# Tuning a minibinder against a Bacteroidales SAD domain

The surface this binder covers is a patchwork of strands and loops, with exposed aromatic rings, charged side chains and stretches of accessible backbone. It belongs to a threonyl/alanyl tRNA synthetase SAD domain-containing protein from Bacteroidales. The binder is a helical protein of 66 residues that meets it mainly through helices 1 and 3.

Target sequence: MNERVVLNAHNKEEYPPMHSAEHLLNGMMVRKYGCGRAFSGHVERKKTKLDYRLDKPLSAEEIKGIEDYMNGVIREDVEVTEEFVRLDEVGSRFDMSRLPENASEFVRVVRIGDYDECLCAGLHVRSTSEIGVFRISSTRWQDGVQRIVFKLS

Starting binder: MTEEEREAYYRLMARLVQKLADEGRAKGMTEEEIREGLREVLQQLKKSHPDPYVIAFAEAMIAYLR

In silico complex, binder last:
Amino acid sequence: MNERVVLNAHNKEEYPPMHSAEHLLNGMMVRKYGCGRAFSGHVERKKTKLDYRLDKPLSAEEIKGIEDYMNGVIREDVEVTEEFVRLDEVGSRFDMSRLPENASEFVRVVRIGDYDECLCAGLHVRSTSEIGVFRISSTRWQDGVQRIVFKLS
Amino acid sequence: MTEEEREAYYRLMARLVQKLADEGRAKGMTEEEIREGLREVLQQLKKSHPDPYVIAFAEAMIAYLR
């Protein structure tokens, strides 16, 4: 068996720590900046790239604050849960734009304690300590779009 | 069906969708190709007249994959 082929296959599979890190970051960005969840991005095993609409670029102090926040919640080791709830009971708290017209009466909600909640079908960690160490590797600002690229270790 | 049985049922369906999606990723399929493939599987399942709640929930899961 070719070892490189096996490694490439694993890199394409959903990587729960990175997916959960994305959700946790989105929750903070929405609450602190009011910018909405990332509107574009790539969540990969090796790195994640997320785009947010902001009125001005993040300062170096804000970038460090984001890292400290994320790693604080990770060290807290908060439970990540799934819940199957009736769609008509969730109100307008979630982005339902992807649901087909004849959508299910029940949907899957993923929660990271009180830090985030989101409709999601993907895989996640069981608790935030499994995310690892969060590090922003680069940021870029252009025309109202703030990109954040981060890695886990 | 009790609430616990319903919860277990939805959890089982979620795991199936997740597993099939990751199998598609291992084959190099894009997320759009995966959703299309899962919808095709669901269309074949409908021919056996399954519980409509199963179908509707599977469609919601497919919509909220990555």

Every structure and binding effect described here is a computed prediction, with no measurement behind it. Each round makes one mutation in the binder and compares the variant with the incumbent, the best design up to that point.

1. Is E7→P predicted to make a better binder? Prediction: no, a worse one. The binder's E7, in helix 1, rests against the target's F84, and proline holds no lasting contact there. The binder's R6 also loses target F106, and its Q18 loses a hydrogen bond to the target's G122 backbone. Proline has no amide hydrogen to donate, so it may disturb the helix that presents these residues.

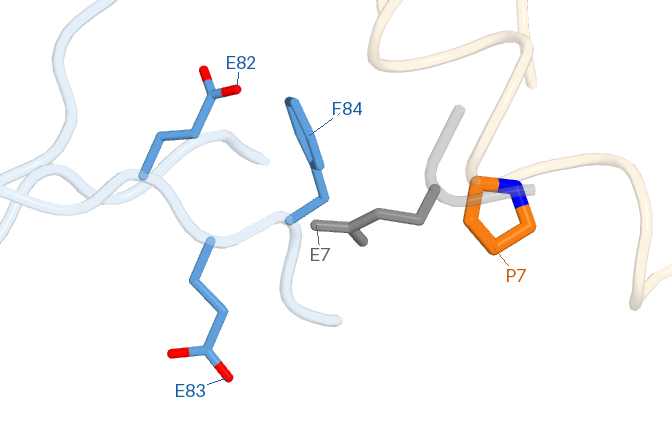
E7→P beside target E82, E83 and F84, with the old side chain in gray, the new one in orange and target residues in blue. Only one of the repeated predictions is pictured each time, with dashes for its possible hydrogen bonds; the text follows the consensus of the predictions, so the two can differ.

2. Will A26→M let the binder engage the target more strongly in the model? Prediction: no, far less strongly. The binder's A26, in helix 1, only grazes the target's A9 and E13. With methionine, the model cannot place the binder reliably. A longer side chain may not fit, though such faint contacts do little to explain the size of the drop.

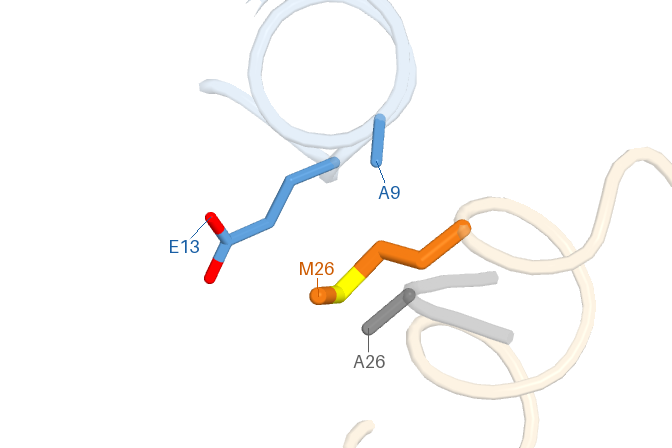
A26→M with target A9 and E13.

3. Does Y64→F sacrifice predicted binding strength? Prediction: yes, a great deal. The binder's Y64, in helix 3, lies against target R98, L99, L119 and C120. It also hydrogen-bonds to the backbone of D95 and makes a backbone-to-backbone bond with A121. Phenylalanine lacks only the hydroxyl, yet no dependable binding mode remains, which suggests that the bond to D95 is an important anchor.

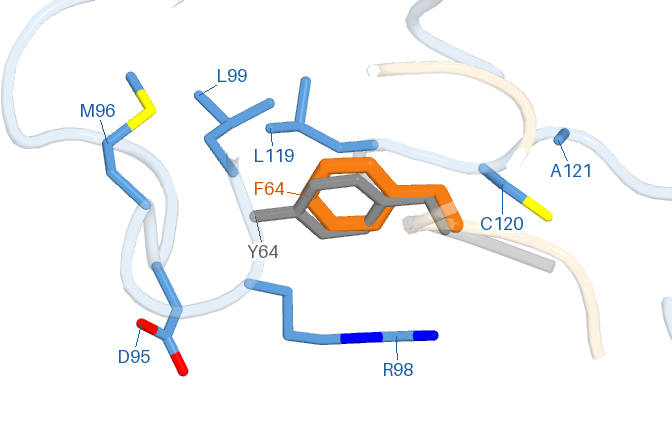
Y64→F among target D95, R98, L99, L119, C120 and A121.

4. Is the modelled effect of R66→Y on affinity enhancing, neutral or detrimental? Prediction: strongly detrimental. R66, the binder's last residue, brushes the target's K12, E13, E14, V43 and R98. The tyrosine variant has no clear placement on the target. A flexible, positive side chain may suit the nearby glutamates better than a stiff ring, although contacts this light leave the cause uncertain.

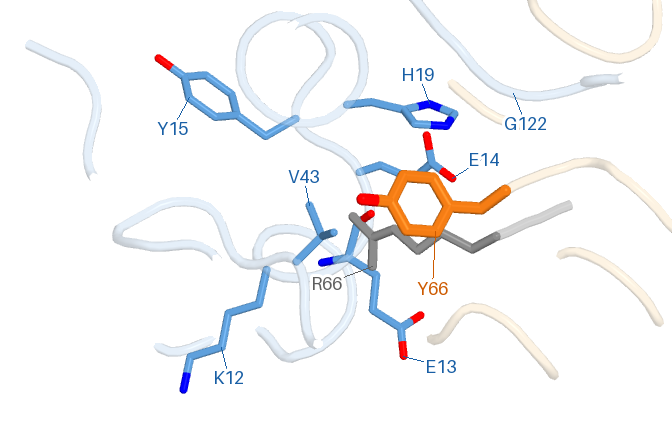
R66→Y near target K12, E13, E14 and V43.

5. What does L65→W do to computed binding strength? Prediction: it decreases sharply. The binder's L65 sits in the short tail after helix 3, touching target A121 while its backbone hydrogen-bonds to target R98. With tryptophan, the complex becomes uncertain. The large indole ring is plausibly a poor match for a space that leucine fits.

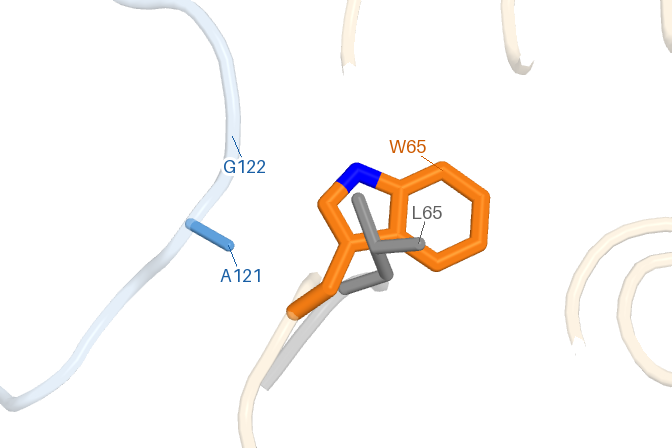
L65→W laid onto the earlier design's pose, with target A121 and G122.

6. Is the Q18→H variant predicted to be the better binder? Prediction: no, it is far worse. From helix 1, the binder's Q18 hydrogen-bonds to the backbone of target A121 and G122 and leans on L123. The histidine variant finds no convincing position. Histidine can form hydrogen bonds too, but its ring probably cannot reproduce the reach and geometry of glutamine's amide.

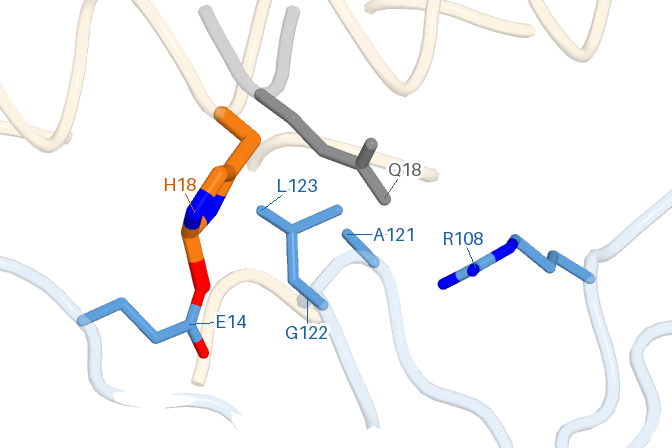
Q18→H with target A121, G122 and L123.

7. Is A56→L expected to strengthen the binder's hold on the target? Prediction: no, it weakens it greatly. The binder's A56, in helix 3, sits against S104 in a target loop. Leucine leaves the model unsure where the binder belongs. Where a methyl group already reaches the target, a larger branched side chain may push the two surfaces apart.

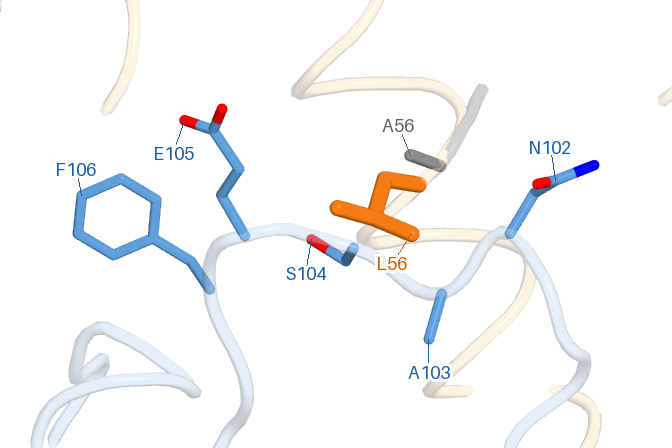
A56→L laid onto the earlier design's pose, beside target S104, E105 and F106.

8. Does E7→W cost predicted binding strength? Prediction: yes, heavily. Since the binder's E7 touches target F84, an aromatic ring could in principle stack there, but the variant yields no trustworthy complex. Tryptophan and proline both remove the negative charge, so glutamate may contribute something beyond its contact with the ring.

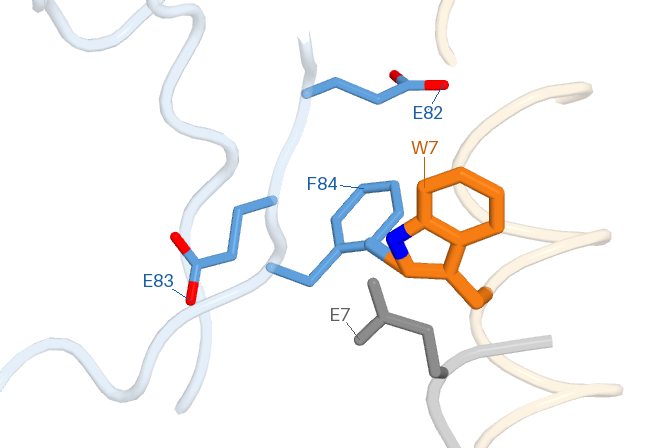
E7→W next to target E82, E83 and F84.

9. Is R6→K enhancing, neutral or detrimental for computed affinity? Prediction: strongly detrimental. The binder's R6, in helix 1, lies on target F106. Lysine trades that contact for a salt bridge with target E105, and the backbone bond from binder L65 to target R98 disappears. Arginine's flat guanidinium group suits aromatic rings, and an exposed salt bridge seems to be poor compensation.

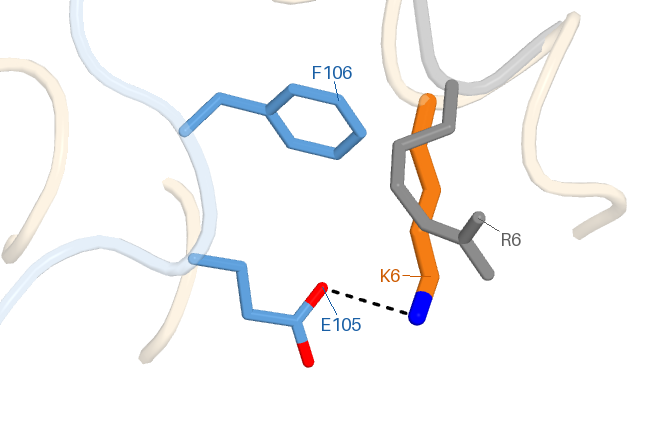
R6→K with target E105 and F106, the old binder laid onto the new pose.

10. How does Y10→F affect modelled binding strength? Prediction: it increases. The binder's Y10, in helix 1, nestles against target F84 and F106, and phenylalanine keeps the same partners, so the contacts alone do not explain the gain. One reading is that this hydroxyl, unlike that of binder Y64, has no hydrogen-bond partner on the target and is costly to bury. Y10→F is carried forward in the new incumbent.

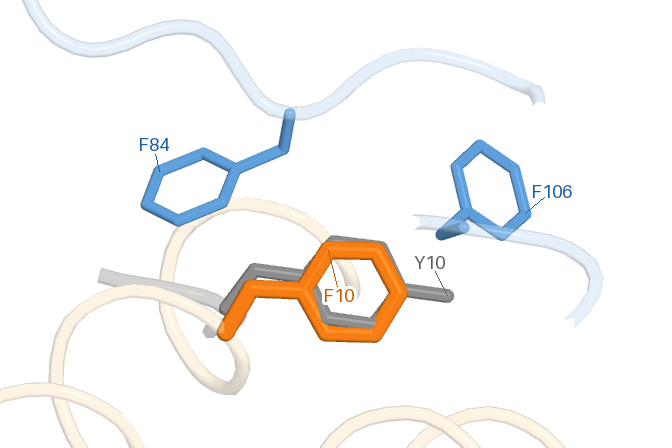
Y10→F against target F84 and F106.

11. Is E7→R predicted to improve on the new incumbent? Prediction: no, it is far worse. The binder's E7 still touches target F84, and with arginine the binder has no well-defined placement. Glutamate may help stabilize helix 1 by pairing with the binder's own R11, a turn away. Arginine would lose that pairing, as would proline and tryptophan.

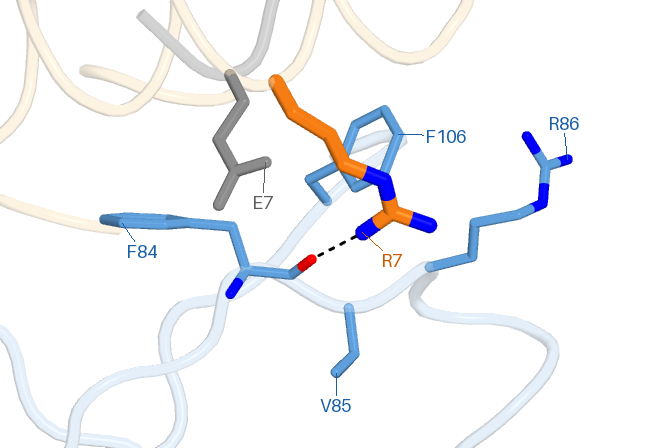
E7→R near target F84, V85, R86 and F106.

12. Will F57→M give stronger engagement in the model? Prediction: no, much weaker. In the incumbent, the binder's F57 reaches from helix 3 across target F84, F106, V107 and R108. Methionine is also hydrophobic, but the model no longer settles on a bound arrangement. A flexible chain probably cannot replace a broad, rigid ring on this strand surface.

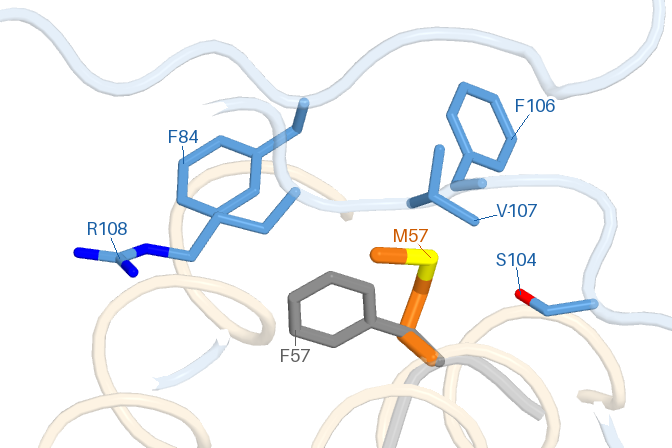
F57→M laid onto the earlier design's pose, with target F84, F106, V107 and R108.

13. Does E7→K give up computed binding strength? Prediction: yes, a lot. Lysine replaces the binder glutamate that rests on target F84, and no reliable complex emerges. Proline, tryptophan, arginine and lysine differ widely in shape, yet all fare worse. Their shared loss of negative charge is a reasonable suspect, though the F84 contact does not explain such a preference.

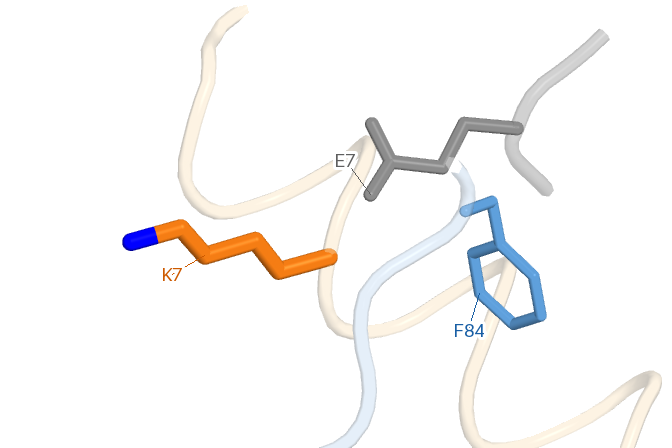
E7→K laid onto the earlier design's pose, beside target F84.

14. Is the expected effect of E59→R on affinity enhancing, neutral or detrimental? Prediction: neutral. The binder's E59, in helix 3, skims target P100 and N102, while arginine skims only P100. Elsewhere, binder D22 moves away from the like-charged target E14, binder R25 loses target E13, and binder R66 loses a hydrogen bond to the target's V43 backbone. These shifts may offset one another, and position 59 seems peripheral enough to tolerate a charge reversal. The incumbent stays.

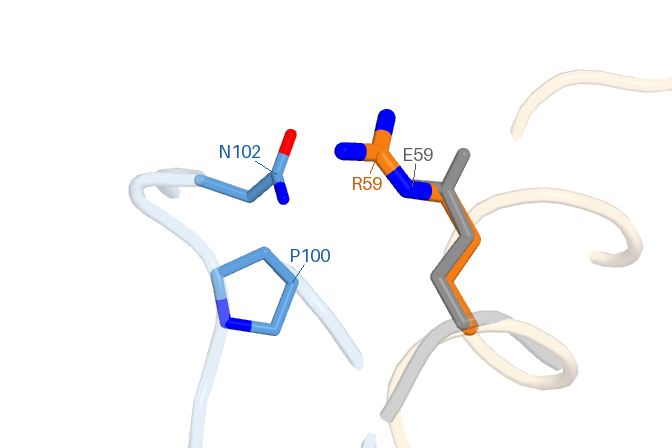
E59→R near target P100 and N102.

15. What is the impact of L65→N on predicted binding strength? Prediction: it falls steeply. The binder's L65 still touches target A121 and bonds through its backbone to target R98. Asparagine is similar in size but polar, and the variant's position on the target is unresolved. Together with the tryptophan result, this suggests that the site needs both moderate size and nonpolar character.

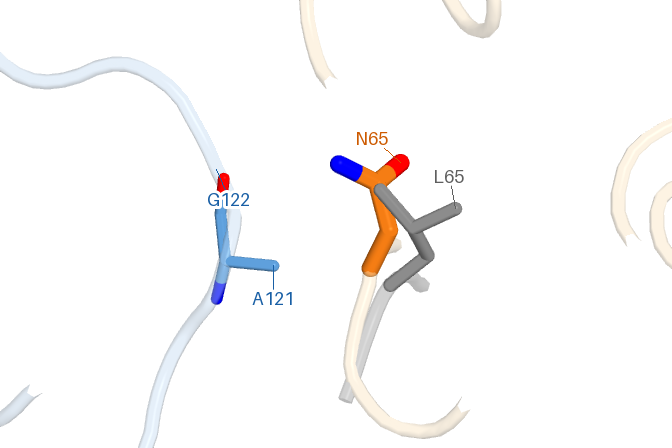
L65→N laid onto the earlier design's pose, with target A121 and G122.

16. Is R11→E predicted to make the better binder? Prediction: no, a far worse one. The binder's R11, in helix 1, forms a salt bridge with target E82 and lies against F84. With glutamate, no credible docking remains. The likely cause is that reversing the charge turns an attraction to E82 into a repulsion.

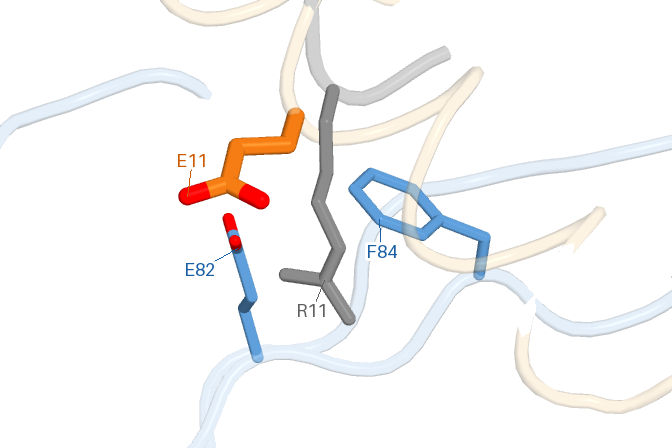
R11→E laid onto the earlier design's pose, with target E82 and F84.

17. Will F57→L tighten the modelled interaction? Prediction: no, it loosens it greatly. Leucine replaces the binder ring that spans target F84, F106, V107 and R108, and the binding mode again becomes doubtful. With methionine and leucine both falling short, hydrophobicity alone appears insufficient, and the size and flatness of phenylalanine probably matter.

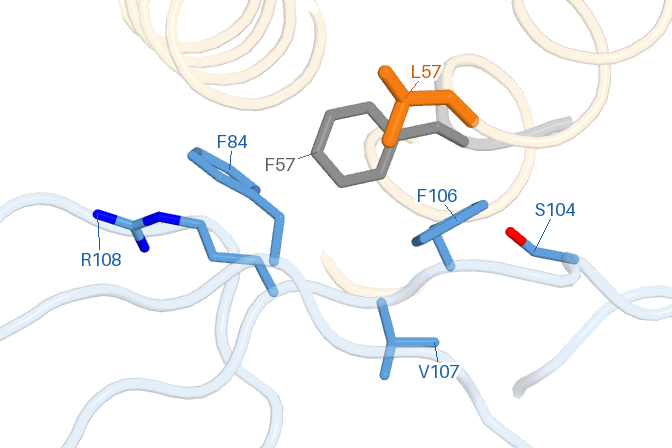
F57→L laid onto the earlier design's pose, with target F84, F106, V107 and R108.

18. Does A14→L sacrifice predicted binding strength? Prediction: no, strength improves. In the incumbent, the binder's A14, in helix 1, has no consistent target contact. Leucine reaches target F84, R108 and A121, and binder M61 gains contact with target V107 and C120. Binder R15 loses its salt bridge with target E82 but also its unfavorable closeness to target R108, and binder Q18 loses its bond to the target's G122 backbone. Leucine appears to fill a gap, with enough extra packing to outweigh the lost polar bonds. A14→L joins Y10→F in the incumbent.

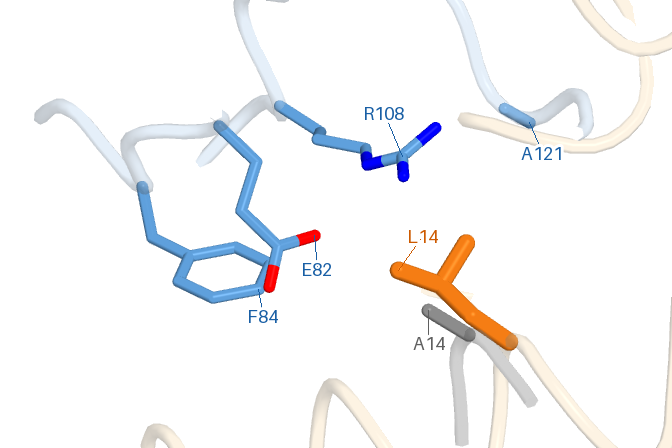
A14→L among target E82, F84, R108 and A121.

19. Is L65→R enhancing, neutral or detrimental for modelled affinity? Prediction: strongly detrimental. The binder's L65 now contacts only target A121, yet arginine leaves the complex poorly defined. Like tryptophan and asparagine, it departs from leucine's compact, nonpolar form, which may be what the small A121 surface requires. The incumbent is unchanged.

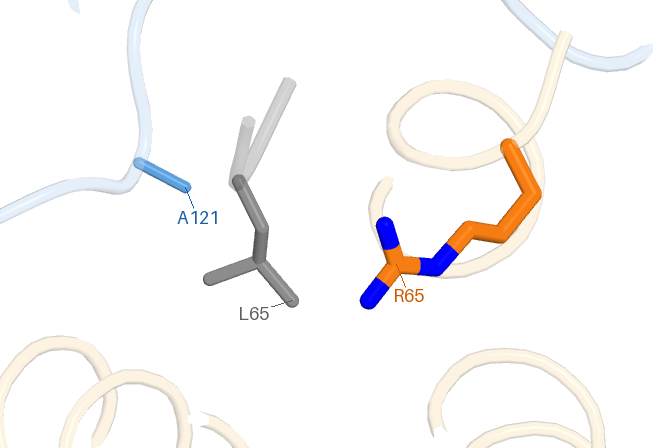
L65→R laid onto the earlier design's pose, beside target A121.

The best design overall carries Y10→F + A14→L. It is predicted to bind far better than the starting design, and its interface is modelled with confidence.

Final binder: MTEEEREAYFRLMLRLVQKLADEGRAKGMTEEEIREGLREVLQQLKKSHPDPYVIAFAEAMIAYLR

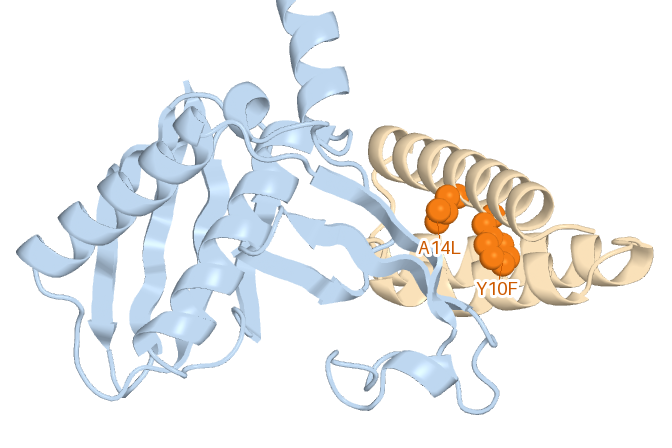
The whole final complex, with the target in pale blue, the binder in pale orange and the side chains changed by Y10→F + A14→L as orange spheres.

So what does this target want? The predictions favor a well-filled hydrophobic center over the target's F84 and F106, extending to R108 and A121. On the binder, that means phenylalanine at 10 and 57 and leucine at 14, with M61 alongside, though M61 itself is untested.

Around that center, the predictions favor specific polar groups. Binder Y64 needs its hydroxyl, apparently for the target's D95 backbone, and binder Q18 supplies an amide for the A121 backbone. Binder R11 pairs with target E82, and binder R6 lies on target F106. Glutamate at binder position 7 and leucine at 65 outperform every replacement tried, while position 59 accepts either glutamate or arginine.

The models argue against enlarging the binder's A26 or A56, reversing the charge at 7 or 11, swapping the ring at 57 for an aliphatic chain, or replacing R66 with tyrosine. Similar mutations can have opposite predicted effects, so the surroundings matter: extra bulk is favored where there seems to be a gap, and dropping a hydroxyl is favored where it has no partner on the target.